# Substitutions in a minibinder against a Gluconacetobacter nucleoside deaminase

One leucine on a helix of this Gluconacetobacter nucleoside deaminase offers a binder both a hydrophobic side chain to cover and a backbone to hydrogen-bond with.

Target sequence: MHDAPFPQNATPMDLDMLRQAIALSAEARAAGRHPFAALVADADGRVVSQAINNSMPPEGDPTQHAELQAVAEAARILPPETLADCTLYTSAEPCCMCAGAVYWTNIRRVVYGLSEHALLGLTGAHPENPTFSLPCREVFARGQHMVTVLGPLLEDEAAGPHLGFWCDATPAG

Starting minibinder, 67 residues: QKYFEALGFPDAKSYFKEVAKKAVKYNPGITREEFLKRMRNVMKQEGYSEESFQKYKPMYIKIYDAQ

Here is the predicted structure of the unmutated complex.
Amino acid sequence: MHDAPFPQNATPMDLDMLRQAIALSAEARAAGRHPFAALVADADGRVVSQAINNSMPPEGDPTQHAELQAVAEAARILPPETLADCTLYTSAEPCCMCAGAVYWTNIRRVVYGLSEHALLGLTGAHPENPTFSLPCREVFARGQHMVTVLGPLLEDEAAGPHLGFWCDATPAG
Amino acid sequence: QKYFEALGFPDAKSYFKEVAKKAVKYNPGITREEFLKRMRNVMKQEGYSEESFQKYKPMYIKIYDAQ
Repeated sequence: MHDAPFPQNATPMDLDMLRQAIALSAEARAAGRHPFAALVADADGRVVSQAINNSMPPEGDPTQHAELQAVAEAARILPPETLADCTLYTSAEPCCMCAGAVYWTNIRRVVYGLSEHALLGLTGAHPENPTFSLPCREVFARGQHMVTVLGPLLEDEAAGPHLGFWCDATPAG
Repeated sequence: QKYFEALGFPDAKSYFKEVAKKAVKYNPGITREEFLKRMRNVMKQEGYSEESFQKYKPMYIKIYDAQ
């Protein structure tokens, strides 16, 4: 595990919320969607919004990642000064699109489960998941306000909904 | 170089090593042939040549065989 360079000061509430996001990612898979999910919680641990991946037509579009949907919904509910005290909990490391959405919504804290490199190993560069080689930490480093990032956390649990999902004809290989 | 440091890895080799470990860990029952195919595709996606894949292939085989 590559956790040593990113010491994790996650609280029990952070882990509880992250587990909720991971459970939602399993629900996404059960609904036939890519197994990604996210939620936004306020400083008191109340869930403001949540979403599962909706990136496939006709119901969704490729921009409807779980993170983007969750932060967009939270921003319709809460003003920016309140969003600054919120945390995004997401089953997988946000892509650069979703990092931008976090930044613009003024959310200042991200906690994620499955790392992008673990996901890449899991999917094997599957064509339905063409990853962008621009990590969210690099996106946030270019901003004018700080976004705190914790992760990977609970990575084995976060990987669970992905097991066997990204296979071609047979899940076992 | 700085791209992989932004990802939390000292270099490309350490990055691909961890990707390979995750590929084996999270794909139980994967054959050696399919695992190597996936690692070739991962490296190609990251802009690495077939020569680079062949250079790292012994490391990938060692990772696969150690599971």

That leucine is target Leu122. Every structure and outcome here comes from computational prediction, with no assay behind it. All substitutions are in the binder, and each mutant is built on the running best, initially the starting design.

## p.Tyr26Trp and p.Asn27Ser

Binder Tyr26, in helix 1, covers target Leu122, Ala159 and Leu163 and hydrogen-bonds to Asp156, while binder loop residue Asn27 bonds to Leu122's backbone. What do tryptophan and serine do?

Prediction: The mutant scores far below the start and cannot be placed reliably. Tryptophan may be too bulky, but either substitution could be responsible.

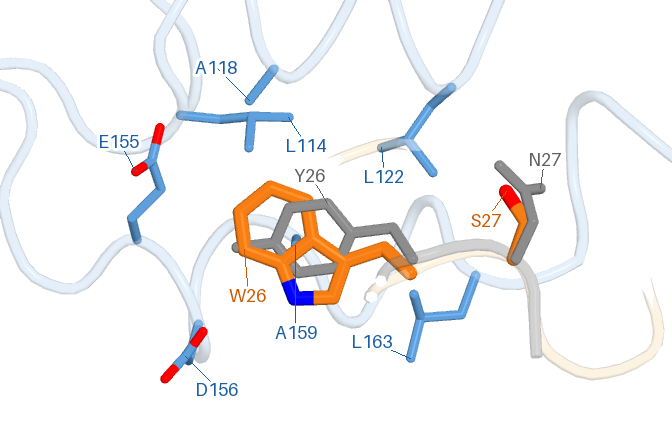
Substitutions p.Tyr26Trp and p.Asn27Ser near target Leu122 and Asp156, with old side chains gray, new ones orange and target residues blue. Here and below, any dashes link polar atoms that lie close in one sampled model; the text follows the consensus of the predictions, so the two can differ.

## p.Val19Met and p.Ala23Val

In helix 1, binder Val19 touches target His117 and Leu120, and binder Ala23 meets target Gly121. What if both grow?

Prediction: This pair scores below the start. Both keep their partners and Met19 adds contacts, but binder Asn27 loses its backbone bond, perhaps displaced by the extra bulk.

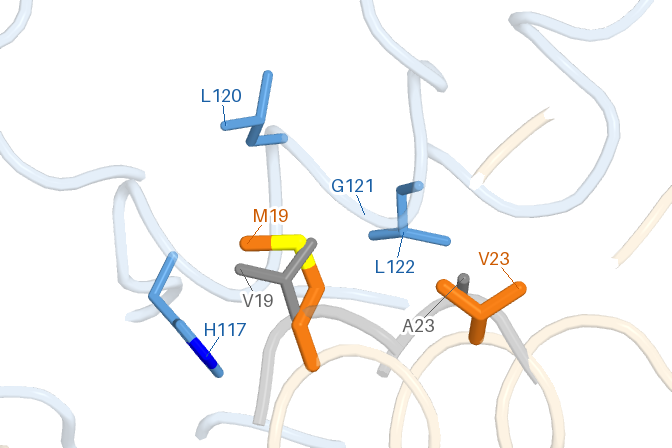
Substitutions p.Val19Met and p.Ala23Val beside target His117, Leu120 and Gly121.

## p.Ala6Pro and p.Glu46Lys

Binder loop residue Ala6 touches target Glu138, and Glu46 in binder helix 2 hydrogen-bonds to target Ser133. How do proline and a charge reversal fare?

Prediction: Scoring above the start, this becomes the running best. Lys46 keeps the bond and adds a salt bridge to target Glu116, while Pro6 also reaches target Pro135. Charge pairing plausibly helps, though neither substitution is tested alone.

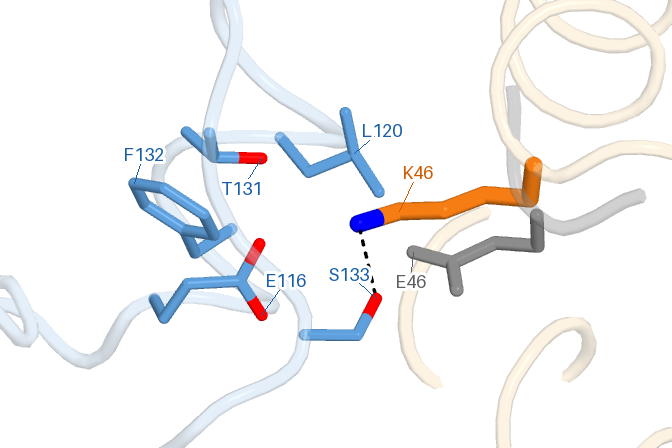
Substitution p.Glu46Lys with target Glu116 and Ser133.

## p.Tyr26Leu and p.Arg38Lys

Binder Tyr26 covers target Leu122, whose backbone accepts a hydrogen bond from Arg38 in binder helix 2. What happens with leucine and lysine?

Prediction: The result falls far below the running best, without a dependable pose. Disturbing both contacts with Leu122 may be too much.

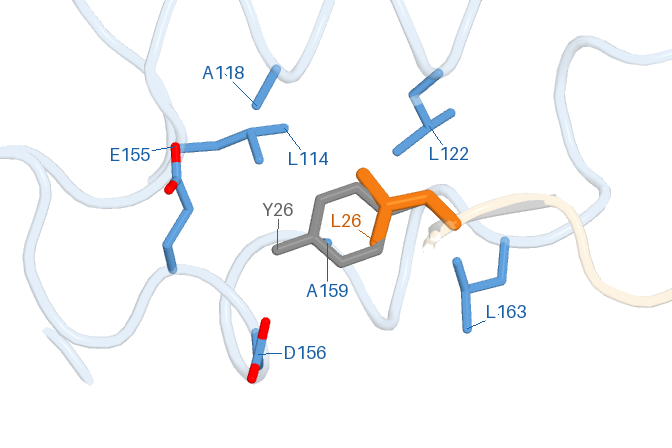
Substitution p.Tyr26Leu, overlaid on the earlier pose, near target Leu122 and Asp156.

## p.Glu18Phe and p.Lys46Glu

Glu18 in binder helix 1 grazes target Met1 and His117, while binder Lys46 pairs with target Glu116 and Ser133. What follows from phenylalanine and a return to glutamate?

Prediction: The mutant scores far below the running best. Phe18 lies against target His2, His117 and Ala118, but position 46 loses its salt bridge and hydrogen bond, a likely cost.

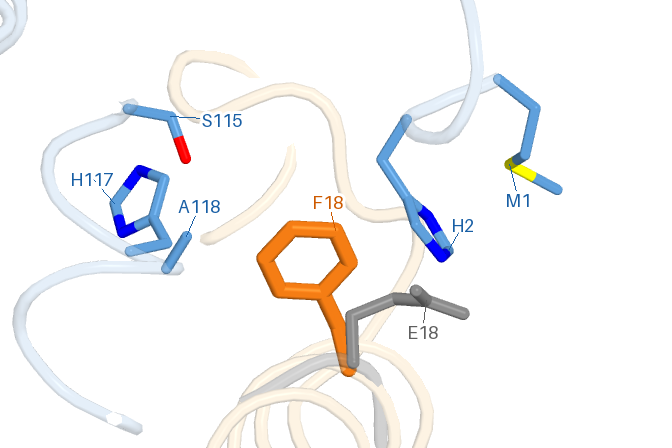
Substitution p.Glu18Phe beside target His2, His117 and Ala118.

## p.Tyr26Ile and p.Gln45Trp

Binder Tyr26 bonds to target Asp156, and Gln45 in binder helix 2 rests on target Ala125. How do isoleucine and tryptophan compare?

Prediction: They score far below the running best. No trustworthy pose emerges, so contacts cannot apportion the blame.

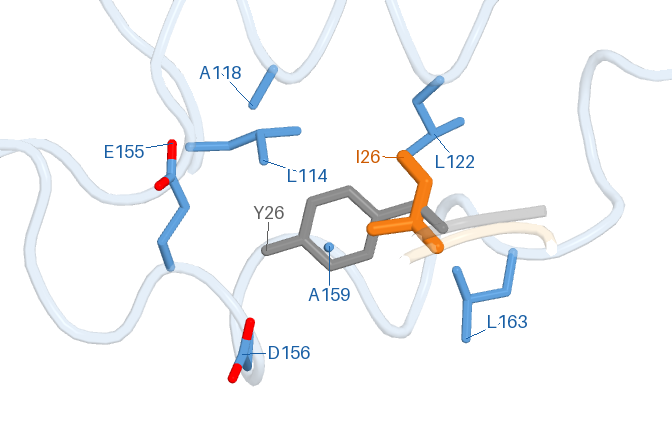
Substitution p.Tyr26Ile, overlaid on the earlier pose, near target Leu122 and Ala159.

## p.Lys22Tyr and p.Asn27His

Lys22 in binder helix 1 touches target Ala118 and forms a salt bridge with Glu155; binder Asn27 bonds to target Leu122's backbone. What if both become aromatic?

Prediction: This mutant lands below the running best. His27 keeps the backbone bond, and Tyr22 hydrogen-bonds to Glu155, possibly a poor exchange for a charge pair.

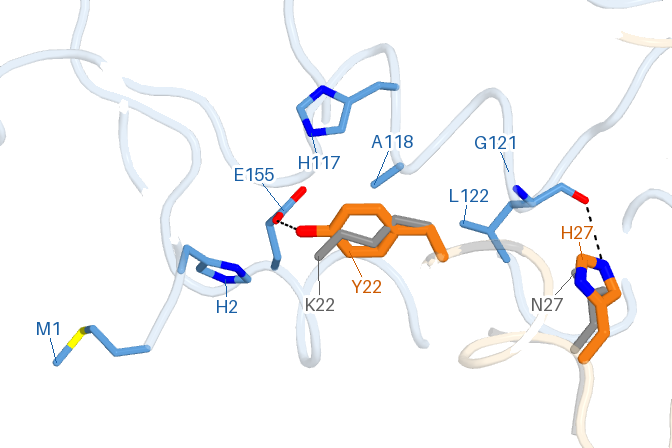
Substitutions p.Lys22Tyr and p.Asn27His with target Ala118, Leu122 and Glu155.

## p.Leu7Ser and p.Lys57Leu

Binder loop residue Leu7 leans on target Pro135, whereas Lys57 in binder helix 3 has no lasting target contact. What do serine and leucine bring?

Prediction: Together they score above the running best and are carried forward. Neither holds the target steadily, but binder Lys46 gains a bond to target Thr131's backbone, suggesting an indirect effect.

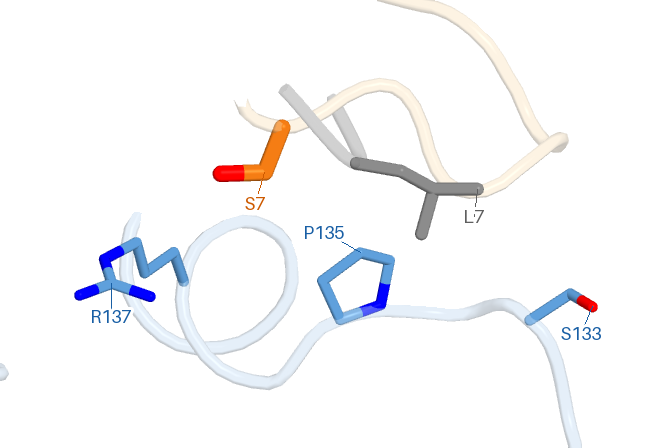
Substitution p.Leu7Ser near target Pro135.

## p.Lys13Arg, p.Tyr26Leu and p.Arg32Lys

Binder Lys13 and Arg32, in helices 1 and 2, lie off the interface, while Tyr26 bonds to target Asp156. What if all three change?

Prediction: The mutant scores about level with the running best, which stays. Leu26 loses the hydrogen bond but still covers target Leu122 and Ala159, so hydrophobic packing may suffice in this setting.

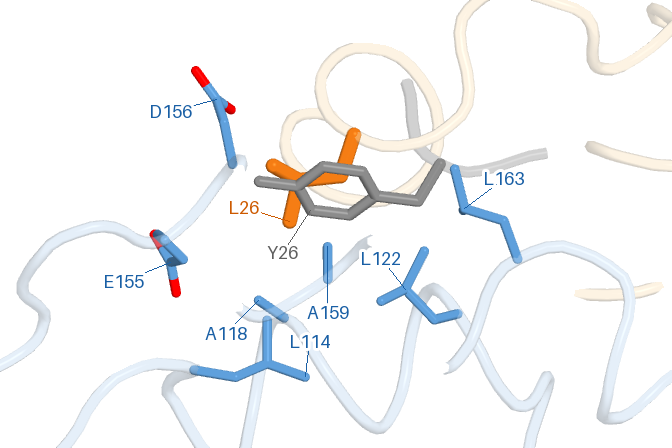
Substitution p.Tyr26Leu among target Leu122, Asp156 and Ala159.

## p.Lys17Arg, p.Tyr26Leu and p.Asp65Asn

What if the same replacement of binder Tyr26 accompanies changes to Lys17 and Asp65, which sit off the interface in helices 1 and 3?

Prediction: This combination scores below the running best. Leu26 makes the same contacts as in the previous mutant, leaving the difference unexplained.

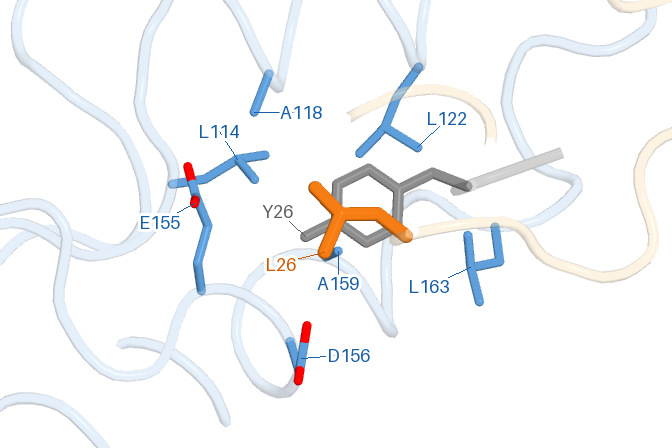
Substitution p.Tyr26Leu with target Leu122, Glu155 and Leu163.

## p.Tyr26Leu and p.Arg38Lys with Ser7 and Leu57

Binder Tyr26 still covers target Leu122, and binder Arg38 now bonds to the backbones of target Leu122 and Cys167. How does this pair of substitutions fare here?

Prediction: Again it scores far below the running best. The binder shifts, and neither new residue stays in contact. Since Leu26 does less harm in other company, losing arginine probably matters.

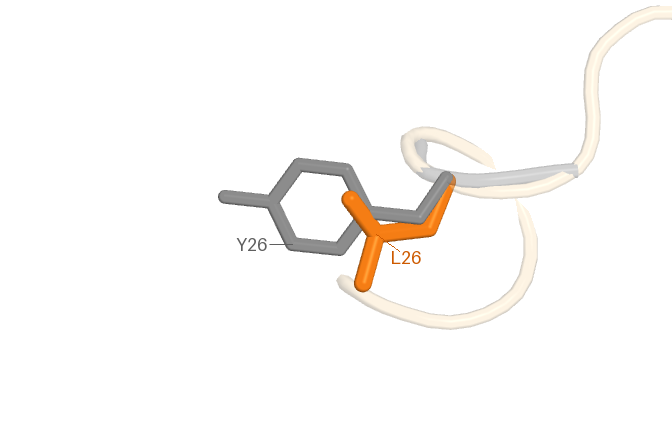
Substitution p.Tyr26Leu, with the old binder overlaid on the new pose and no target residue near enough to draw.

## p.Tyr3Asn, p.Glu5Ile and p.Glu34Gln

In the binder's opening loop, Tyr3 brushes target Ser133 and binder Glu5 has no stable partner; Glu34 in binder helix 2 skims target Thr170. What does replacing them do?

Prediction: The mutant scores above the running best and replaces it. None of the new residues engages the target steadily, so contacts do not explain the gain.

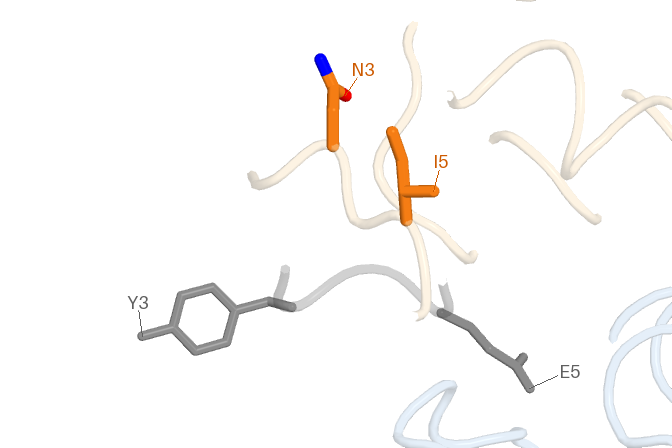
Substitutions p.Glu5Ile and p.Tyr3Asn, with the old binder overlaid on the new pose and no target residue in drawing range.

## p.Ser7Glu, p.Arg38His and p.Lys46Glu

Binder Ser7 grazes target Pro135 and Glu138, binder Arg38 bonds to target Leu122's backbone, and binder Lys46 to target Thr131 and Ser133. How does a more acidic set score?

Prediction: Far below the running best. His38 makes backbone bonds, but Glu46 loses Thr131. Added negative charge may suit this acidic surface poorly.

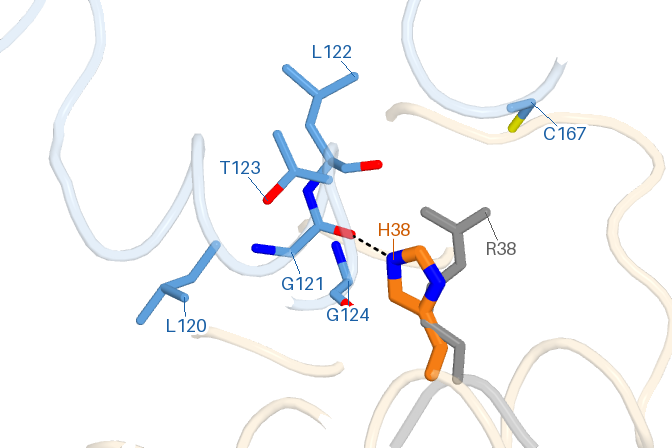
Substitution p.Arg38His beside target Gly121, Leu122 and Gly124.

## p.Phe9Tyr and p.Glu18Tyr

Binder loop residue Phe9 contacts target His2 and His117, and binder Glu18 lightly touches the latter. What about tyrosine at both positions?

Prediction: The pair scores far below the running best. Tyr18 hydrogen-bonds to target Ser115 and Glu155, but Tyr9 leaves His117 and binder Pro6 leaves target Pro135. Disturbing the loop may outweigh the new bonds.

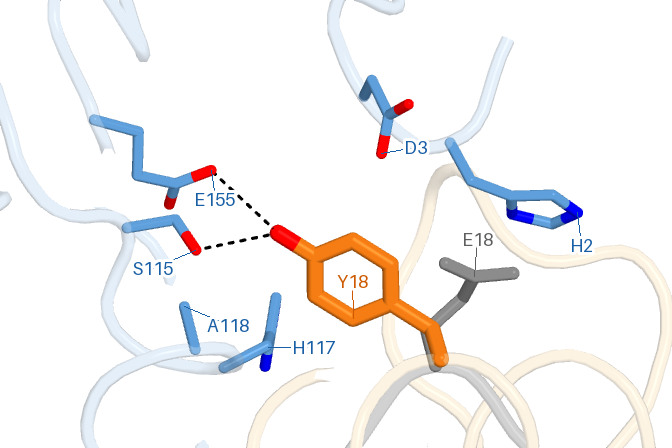
Substitution p.Glu18Tyr with target Ser115, His117 and Glu155.

## p.Val19Gln and p.Tyr26Arg

Binder Val19 sits against target His117 and Leu120, and binder Tyr26 against target Leu122 and Leu163. How do glutamine and arginine fare?

Prediction: They score far below the running best, and the binder's placement is uncertain. Such polar groups probably match these leucines poorly.

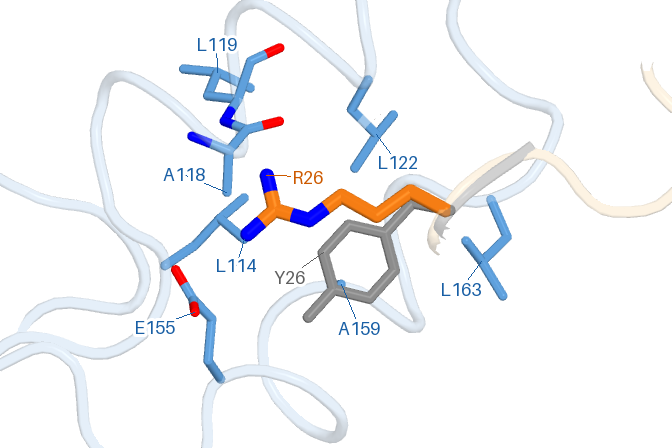
Substitution p.Tyr26Arg, overlaid on the earlier pose, near target Leu122 and Leu163.

## p.Phe4Asn and p.Gln34Ser

Binder loop residue Phe4 rests on target Ser133, while binder Gln34 has no regular contact. What happens with smaller, polar residues?

Prediction: This mutant scores above the running best and is kept. Asn4 hydrogen-bonds to Ser133 through both backbone and side chain, plausibly suiting serine better than a phenyl ring does. Binder Tyr15 also gains a bond to target Glu116, and Ser34 may contribute indirectly.

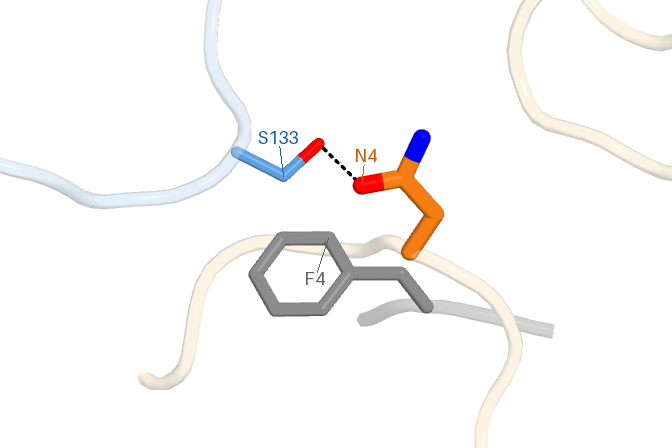
Substitution p.Phe4Asn beside target Ser133.

## What does this target want from a binder?

That last mutant is the overall best, scoring far above the start with a confidently predicted interface. It carries p.Tyr3Asn, p.Phe4Asn, p.Glu5Ile, p.Ala6Pro, p.Leu7Ser, p.Glu34Ser, p.Glu46Lys and p.Lys57Leu.

Final sequence: QKNNIPSGFPDAKSYFKEVAKKAVKYNPGITRESFLKRMRNVMKQKGYSEESFQKYLPMYIKIYDAQ

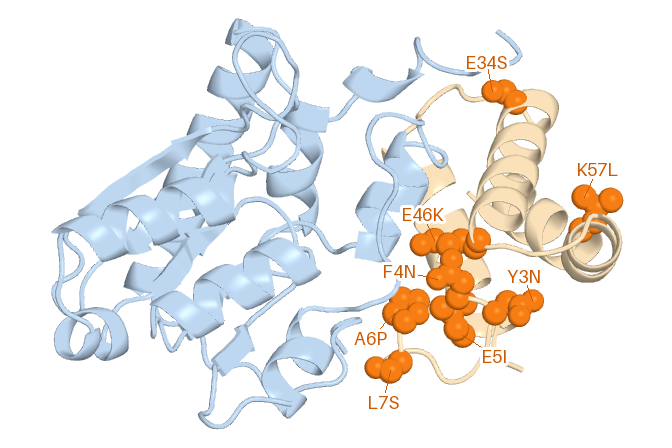
The whole final complex, target pale blue and binder pale orange, with side chains that differ from the start as orange spheres.

Along binder helix 1, the predictions favor keeping Tyr15 and compact Val19 and Ala23 against target His117, Leu120 and Gly121. Binder Tyr26 covers the target Leu122 patch while bonding to Asp156, and leucine is only sometimes tolerated in its place. Binder Lys22 and Lys25 complement target Glu155 and Asp156.

In helix 2, they favor hydrogen-bond donors: Arg38 for target Leu122's backbone, and Lys46 for target Thr131 and Ser133. In the binder loop, the favored combination has Asn4, Pro6, Ser7 and Phe9 facing target Ser133, Pro135, Glu138 and His117, respectively.

The predictions disfavor combinations that enlarge binder positions 19 and 23, put aromatics at 18 or 22, place tryptophan, isoleucine or arginine at 26, replace Arg38 or restore Glu46. Because the substitutions come in groups, each single-position preference remains an inference.